Target, integration host factor subunit alpha: MTKADLVEKIFEKIGLSKKEAQDIIEILFDTMKQAFIEGESIKISGFGTFNVRKKMARRGRNPKTGEDLEISPRRVITFRASNQLKASMGKENA

Starting minibinder, 85 residues: SNKPPDLPDFLVSEVIKRLKKKDPKMLKRLSVKKLREVIEENEPALIYLLAREMAEKDGDEEAKEAVKELEKVFKKAGKNYEEFQ

Structure prediction before any mutation:
Amino acid sequence: MTKADLVEKIFEKIGLSKKEAQDIIEILFDTMKQAFIEGESIKISGFGTFNVRKKMARRGRNPKTGEDLEISPRRVITFRASNQLKASMGKENA
Amino acid sequence: SNKPPDLPDFLVSEVIKRLKKKDPKMLKRLSVKKLREVIEENEPALIYLLAREMAEKDGDEEAKEAVKELEKVFKKAGKNYEEFQ
């Protein structure tokens, strides 16, 4: 599935023009991207939670001494599936 | 309030805010209910496509990790959740 596929779904379901559907898609993506950049957690009802955590410096290595070296700060994105999603994944253990 | 909003509510709210400023005529024609439904029905696809875009376009290592986690979940779901293959 691509962005164009989502544009098509908006166009067909809502009845906006293709250009207007594209504008909405860009707003959606910009909004979600800013939430990721700012380190916000994103909960998806019935699916799970994306946690965005600031900082988990990657260890590097000093080539001269062999000592571990903290290279740069970064964001780590993790996902936790909800119990509802786990059930819909076809688990038969009720 | 203290709890994070559901993603569809958050995204709809932001679309309304931005259209109110940028294109109020389109906002007037927009069915907020139908927009929320499209978002809700395609939440995993939206997140996956964003993570892929960030990973591919920006080389974002965190986005690459998110793509791997999401694909792992969908693989375990047995393809009953396939909107982005």
């Amino acid at each position: 599935m691509t962005k164009a596929d989502l544009v098509e779904k908006i166009f067909e379901k809502i009845g906006l023009s293709k250009k207007e559907a594209q504008d909405i898609i860009e707003i959606l993506f910009d909004t979600m991207k800013q939430a990721f950049i700012e380190g916000e957690s994103i909960k998806i009802s019935g699916f799970g939670t994306f946690n965005v955590r600031k900082k988990m410096a990657r260890r590097g290595r000093n080539p001269k001494t062999g000592e571990d070296l903290e290279i740069s700060p970064r964001r780590v994105i993790t996902f936790r599936a909800s119990n509802q999603l786990k059930a819909s994944m076809g688990k038969e253990n009720a | 309030s203290n709890k994070p909003p559901d993603l569809p509510d958050f995204l709809v709210s932001e679309v309304i805010k931005r259209l109110k400023k940028k294109d109020p005529k389109m906002l007037k024609r927009l069915s907020v209910k139908k927009l929320r439904e499209v978002i809700e029905e395609n939440e995993p696809a939206l997140i996956y496509l964003l993570a892929r875009e960030m990973a591919e376009k920006d080389g974002d290592e965190e986005a690459k990790e998110a793509v791997k986690e999401l694909e792992k979940v969908f693989k375990k779901a047995g393809k009953n959740y396939e909107e982005f293959q």

The site spans target helices bearing Ile14, Leu28, Phe29, Met32 and Phe36, and strands bearing Ile42, Ile44, Phe47 and Phe50. Target Lys3, Lys13, Lys33 and Arg75 offer salt bridges alongside this hydrophobic surface. Nothing here is measured experimentally: all structures and effects on binding are computational predictions.

## Mutant 1: V38I, F84W

Binder Val38, in helix 3, rests against target Lys13, while Phe84, in the binder's tail, forms a backbone hydrogen bond with target Met1. Predicted binding is improved, and this mutant becomes the incumbent, the best design so far and the basis for further substitutions. Ile38 reaches target Lys9, Ile10, Lys13 and Ile14; Trp84 trades the hydrogen bond for packing against Met1. Greater nonpolar burial at either position could explain the gain.

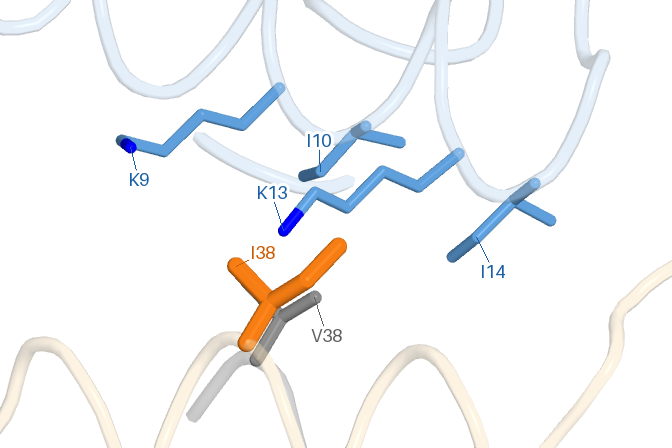
V38I beside target Lys9, Ile10, Lys13 and Ile14, with the old side chain gray, the new one orange and target residues blue. Throughout, dashed lines are the polar contacts of just the one model drawn; only those that persist from model to model count as bonds in the text.

## Mutant 2: P5Q, L19V, Q85Y

Binder Pro5 grazes target residues 41–43, Leu19 contacts target Ile27, and Gln85 bonds to the backbone of target Met1. Predicted binding is unchanged, so the incumbent stays. Gln5 adds a backbone hydrogen bond with target Lys43, perhaps offsetting the loosened contacts of binder Val19 and Tyr85.

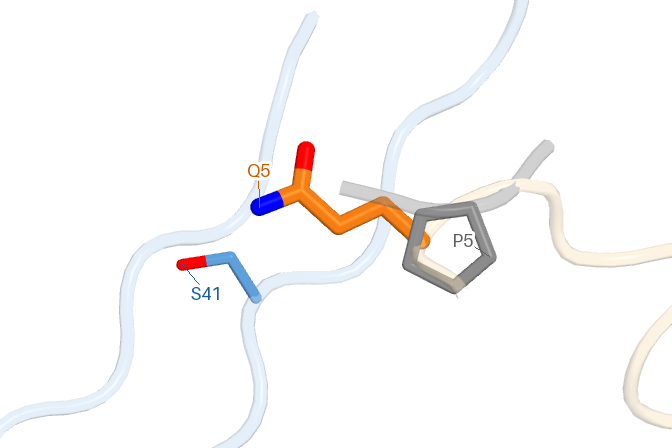
P5Q beside target Ser41.

## Mutant 3: R18N, L35F, L50M

Binder Arg18 touches target Ile27 and pairs with Asp30; Leu35 contacts target Ile14 and Ile24; Leu50 sits among target Phe29, Met32, Lys33 and Phe36. The mutant scores about level with the incumbent and is set aside. Asn18 loses the salt bridge, Phe35 adds target Leu28, and Met50 keeps leucine's partners, suggesting small or cancelling effects.

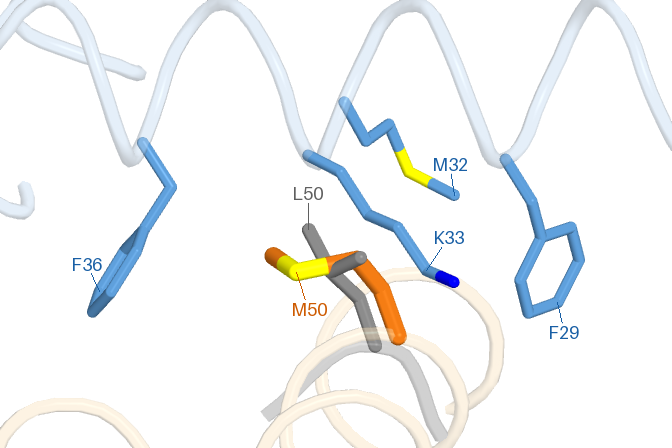
L50M among target Phe29, Met32, Lys33 and Phe36.

## Mutant 4: L30I, F74T

Binder Leu30, in a loop, contacts target Ile14, and Phe74, in helix 4, meets target Phe47. Predicted affinity falls, and neither substitution is kept. Ile30 shifts to target Leu16 and Ile24, which binder Met26 no longer contacts, and Thr74 scarcely reaches Phe47. Lost aromatic packing or the rearrangement around the loop may be responsible.

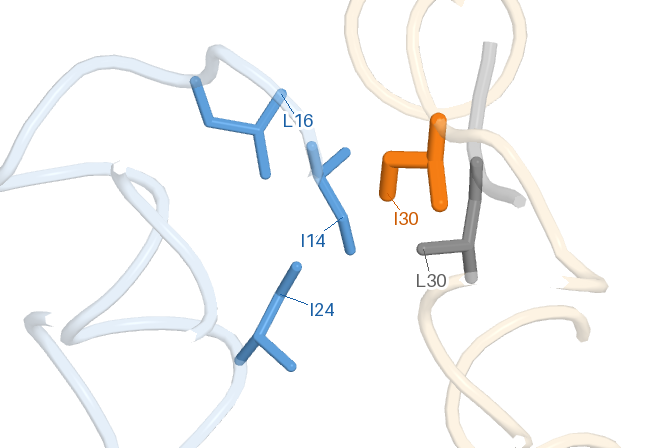
L30I with target Ile14, Leu16 and Ile24.

## Mutant 5: D6K, S31N

Binder loop residues Asp6 and Ser31 only brush target Lys43 and Ile14, respectively. The predicted effect is neutral, leaving the incumbent in place. Both replacements remain peripheral, which probably explains why even a charge reversal is tolerated.

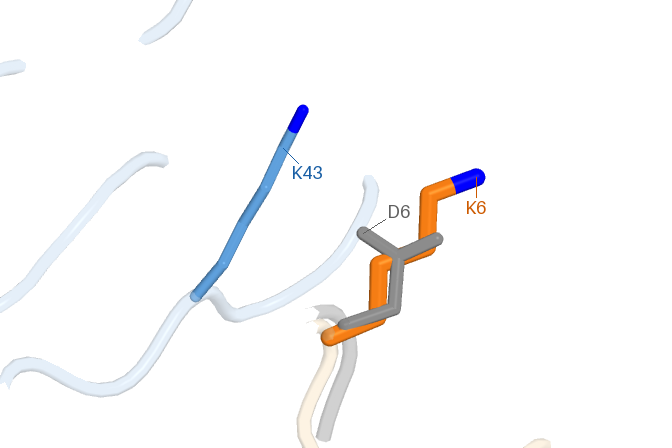
D6K near target Lys43.

## Mutant 6: R18E, E69A

Binder Arg18 contacts target Ile27 and Asp30, while Glu69 skims target Phe79. Predicted affinity holds steady, and the incumbent is retained. Glu18 still leans on Ile27 but loses the salt bridge; Ala69 has no stable partner. As in mutant 3, the bridge to Asp30 appears dispensable.

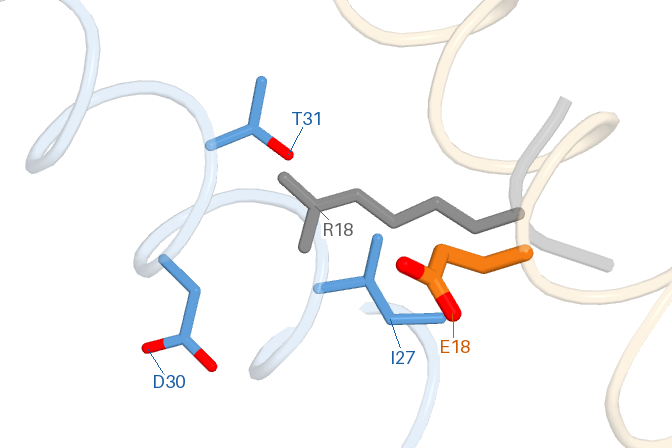
R18E with target Ile27, Asp30 and Thr31.

## Mutant 7: A51L, E62A

Binder Ala51, in helix 3, makes no lasting target contact; Glu62, in helix 4, lies against target Arg75 and Val76. A predicted gain makes this the incumbent. Leu51 reaches target Phe36 and Phe50, and Ala62 adds target Ile77. Leucine plausibly fills vacant space beside the aromatic rings, while alanine may let helix 4 settle closer, although neither contribution is isolated.

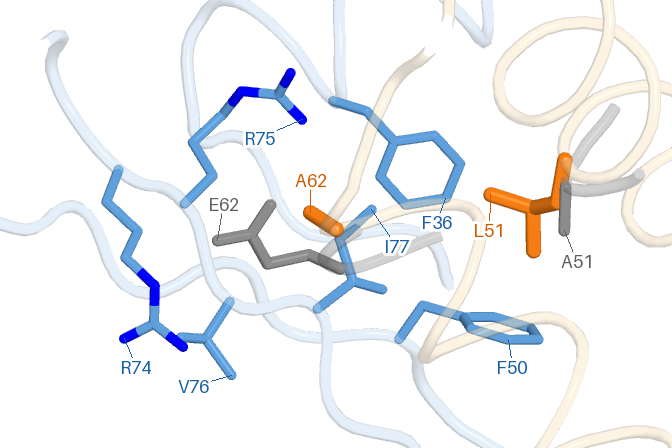
A51L and E62A with target Phe36, Phe50, Arg75, Val76 and Ile77.

## Mutant 8: L19F

Binder Leu19, in helix 1, touches target Ile27. Predicted binding is unchanged, and leucine stays. Phe19 extends to target Asp23 and Ile24, but binder Leu35 loses Ile24, so the ring may simply redistribute packing.

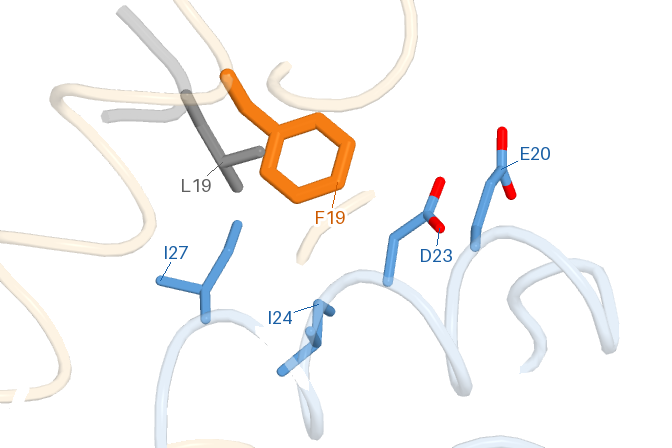
L19F beside target Glu20, Asp23, Ile24 and Ile27.

## Mutant 9: I39Y, E53Q

In binder helix 3, Ile39 contacts target Leu28 and Glu53 forms a salt bridge with target Lys3. The mutant scores far below the incumbent and is dropped. Tyr39 finds no stable contact, and neutral Gln53 only grazes target Lys3 and Phe29. Both the lost aliphatic fit and the lost charge pair could contribute.

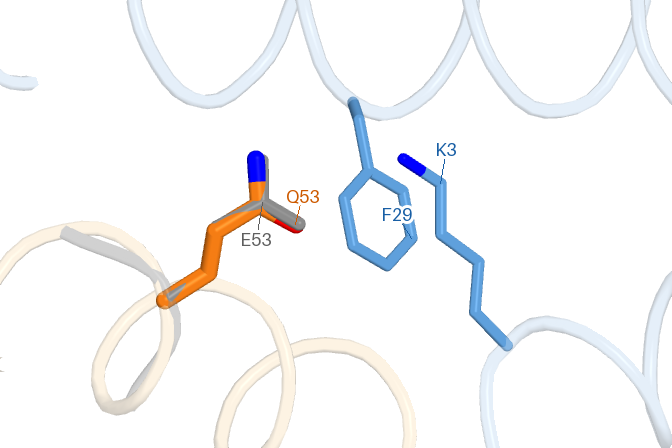
E53Q near target Lys3 and Phe29.

## Mutant 10: I47F, A62E, E82F

Binder Ile47 nestles among target Met32, Phe36, Ile42, Ile44 and Phe50; Ala62 contacts target residues 75–77; Glu82 hydrogen-bonds to target Met1. The predicted loss is large, and the incumbent stands. Phe47 of the binder keeps the same partners but may crowd them. Glu62 retains only target Arg75, and Phe82 hardly reaches Met1, so the cause may be shared.

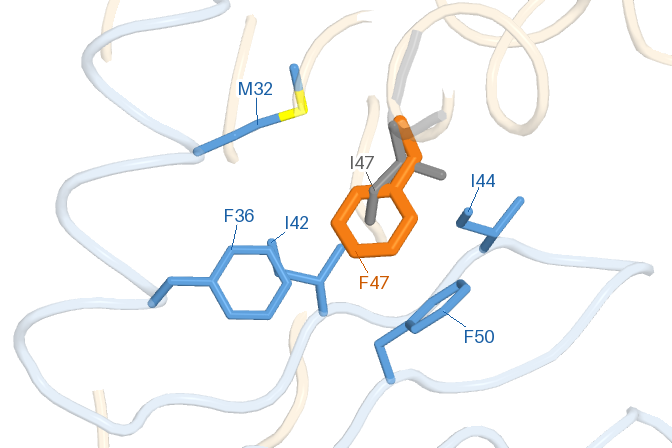
I47F among target Met32, Phe36, Ile42, Ile44 and Phe50.

## Mutant 11: E14Y, L46T, L51M

Binder Glu14 touches target Thr31, Leu46 meets target Leu6 and Met32, and Leu51 contacts target Phe36 and Phe50. Predicted binding is reduced, and none is carried forward. These contacts all persist, and Met51 adds target Ile77, so they leave the loss unexplained. One possibility is that threonine, small, polar and a poor helix former, suits position 46 badly.

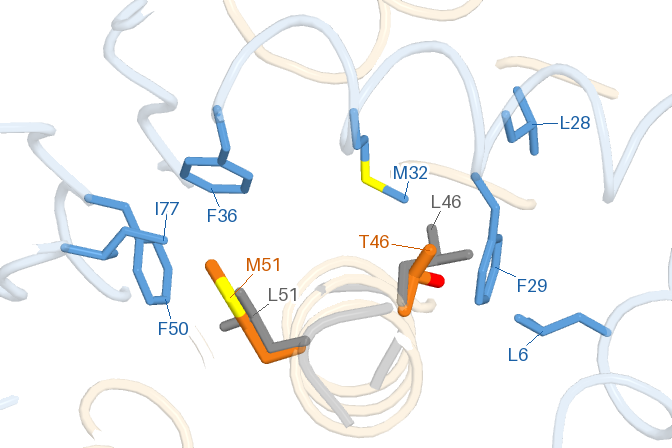
L46T and L51M with target Leu6, Met32, Phe36, Phe50 and Ile77.

## Mutant 12: K76R, Y81V

Binder Lys76 rests on target Met89, while Tyr81 touches and hydrogen-bonds to target Met1. With no appreciable predicted change, the incumbent remains. Arg76 preserves its contact and Val81 disengages, suggesting that this tail position contributes little.

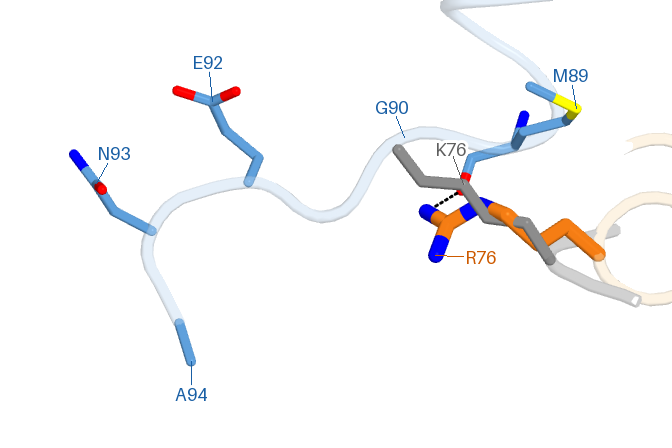
K76R near target Met89 and the residues that follow it.

## Mutant 13: S1T, E53Y

Binder Ser1 has no consistent partner, whereas Glu53 pairs with target Lys3. The predicted effect is negative, and the mutant is discarded. Neither new residue engages the target steadily. Because position 1 is free either way, the missing salt bridge is the likelier cause, consistent with mutant 9.

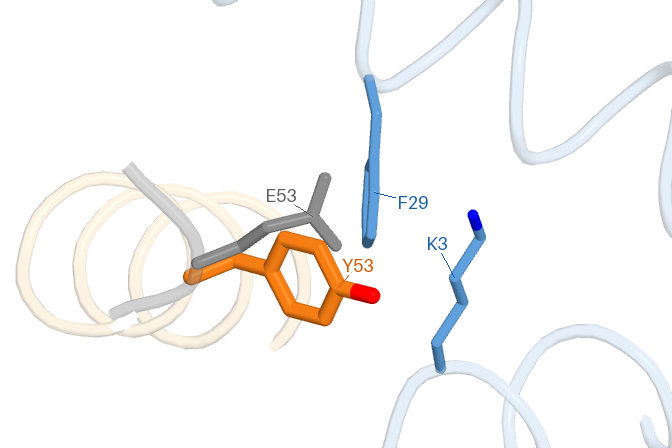
E53Y near target Lys3 and Phe29.

## Mutant 14: P5Y

Binder Pro5 makes glancing contact with target Lys43. Predicted affinity rises, and the substitution enters the incumbent. Tyr5 lies against target Glu40 and forms backbone hydrogen bonds with target Ser41 and Lys43. Replacing proline supplies an amide hydrogen for strand pairing. Glutamine does too, without a net gain in mutant 2, so tyrosine's extra contacts may matter, or the other substitutions there may mask a benefit.

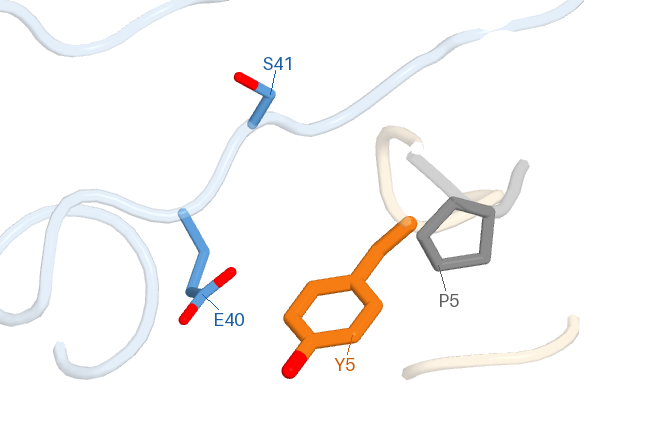
P5Y beside target Glu40 and Ser41.

## Mutant 15: E14H, I39W, E69A

Binder Glu14, Ile39 and Glu69 contact target Thr31, Leu28 and Phe79, respectively. Predicted binding is sharply reduced, so the incumbent is kept. His14 and Trp39 retain their partners, Ala69 does not, and binder Asn42, Leu46 and Ile47 each lose an interaction. Taken with mutant 9, this suggests that a bulky ring at position 39 disturbs the seating of helix 3, though neither mutant isolates it.

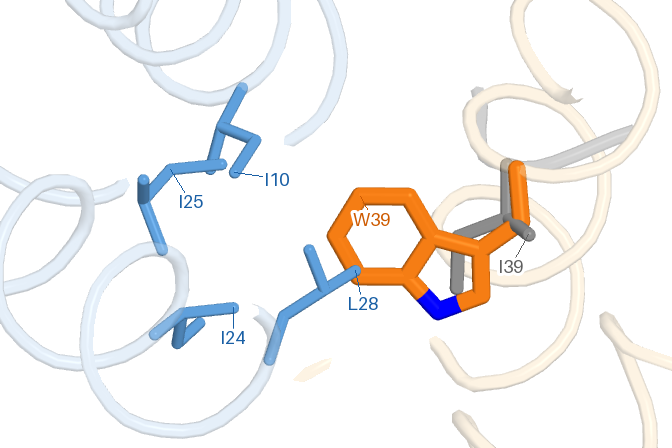
I39W with target Ile10, Ile24, Ile25 and Leu28.

## Mutant 16: F10L, P44L, E82K

Binder Phe10 contacts target Thr31 and Ala35, Pro44 touches target Phe47, and Glu82 hydrogen-bonds to target Met1. The mutant scores above the incumbent and replaces it. Leu10 exchanges Ala35 for target Ile42, Leu44 adds target Ile44, and Lys82 disengages. Added packing against the strands, or removal of a proline from helix 3, may underlie the gain.

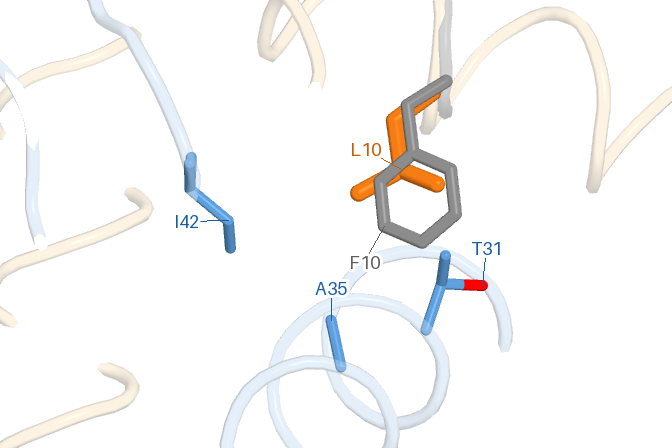
F10L with target Thr31, Ala35 and Ile42.

## Final design and target preferences

Mutant 16 is the best overall, with predicted binding far above the start. It carries P5Y, F10L, V38I, P44L, A51L, E62A, E82K and F84W.

Final sequence: SNKPYDLPDLLVSEVIKRLKKKDPKMLKRLSVKKLREIIEENELALIYLLLREMAEKDGDEAAKEAVKELEKVFKKAGKNYKEWQ

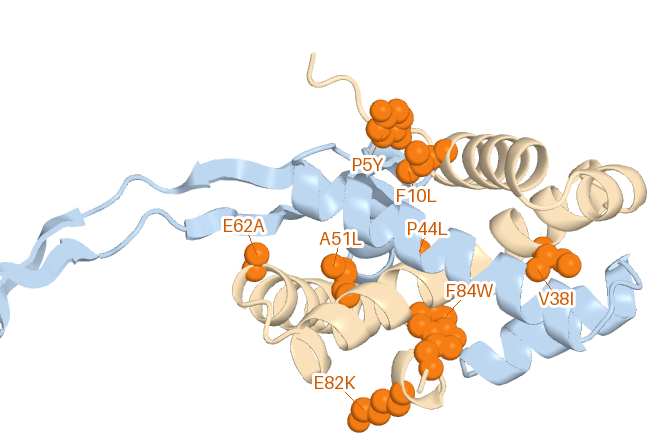
The final complex, with the target pale blue, the binder pale orange and side chains that differ from the start as orange spheres.

The predictions favor a binder whose helix 3 presents an aliphatic face: Ile38 and Ile39 against the target helices, then Leu44, Leu46, Ile47, Leu50 and Leu51 across the surface around target Met32, Phe36 and Ile44. They also favor binder Glu53 opposite target Lys3, a small residue at 62, an aromatic at 74, and Tyr5 pairing with the target's strand edge. Only the last is supported by a single substitution.

Binder positions 6, 18, 19, 31 and 81 appear tolerant. The substitutions to avoid, judging from the combinations with predicted losses, are aromatics at 39 or 47, threonine at 46 or 74, and removal of the negative charge at 53.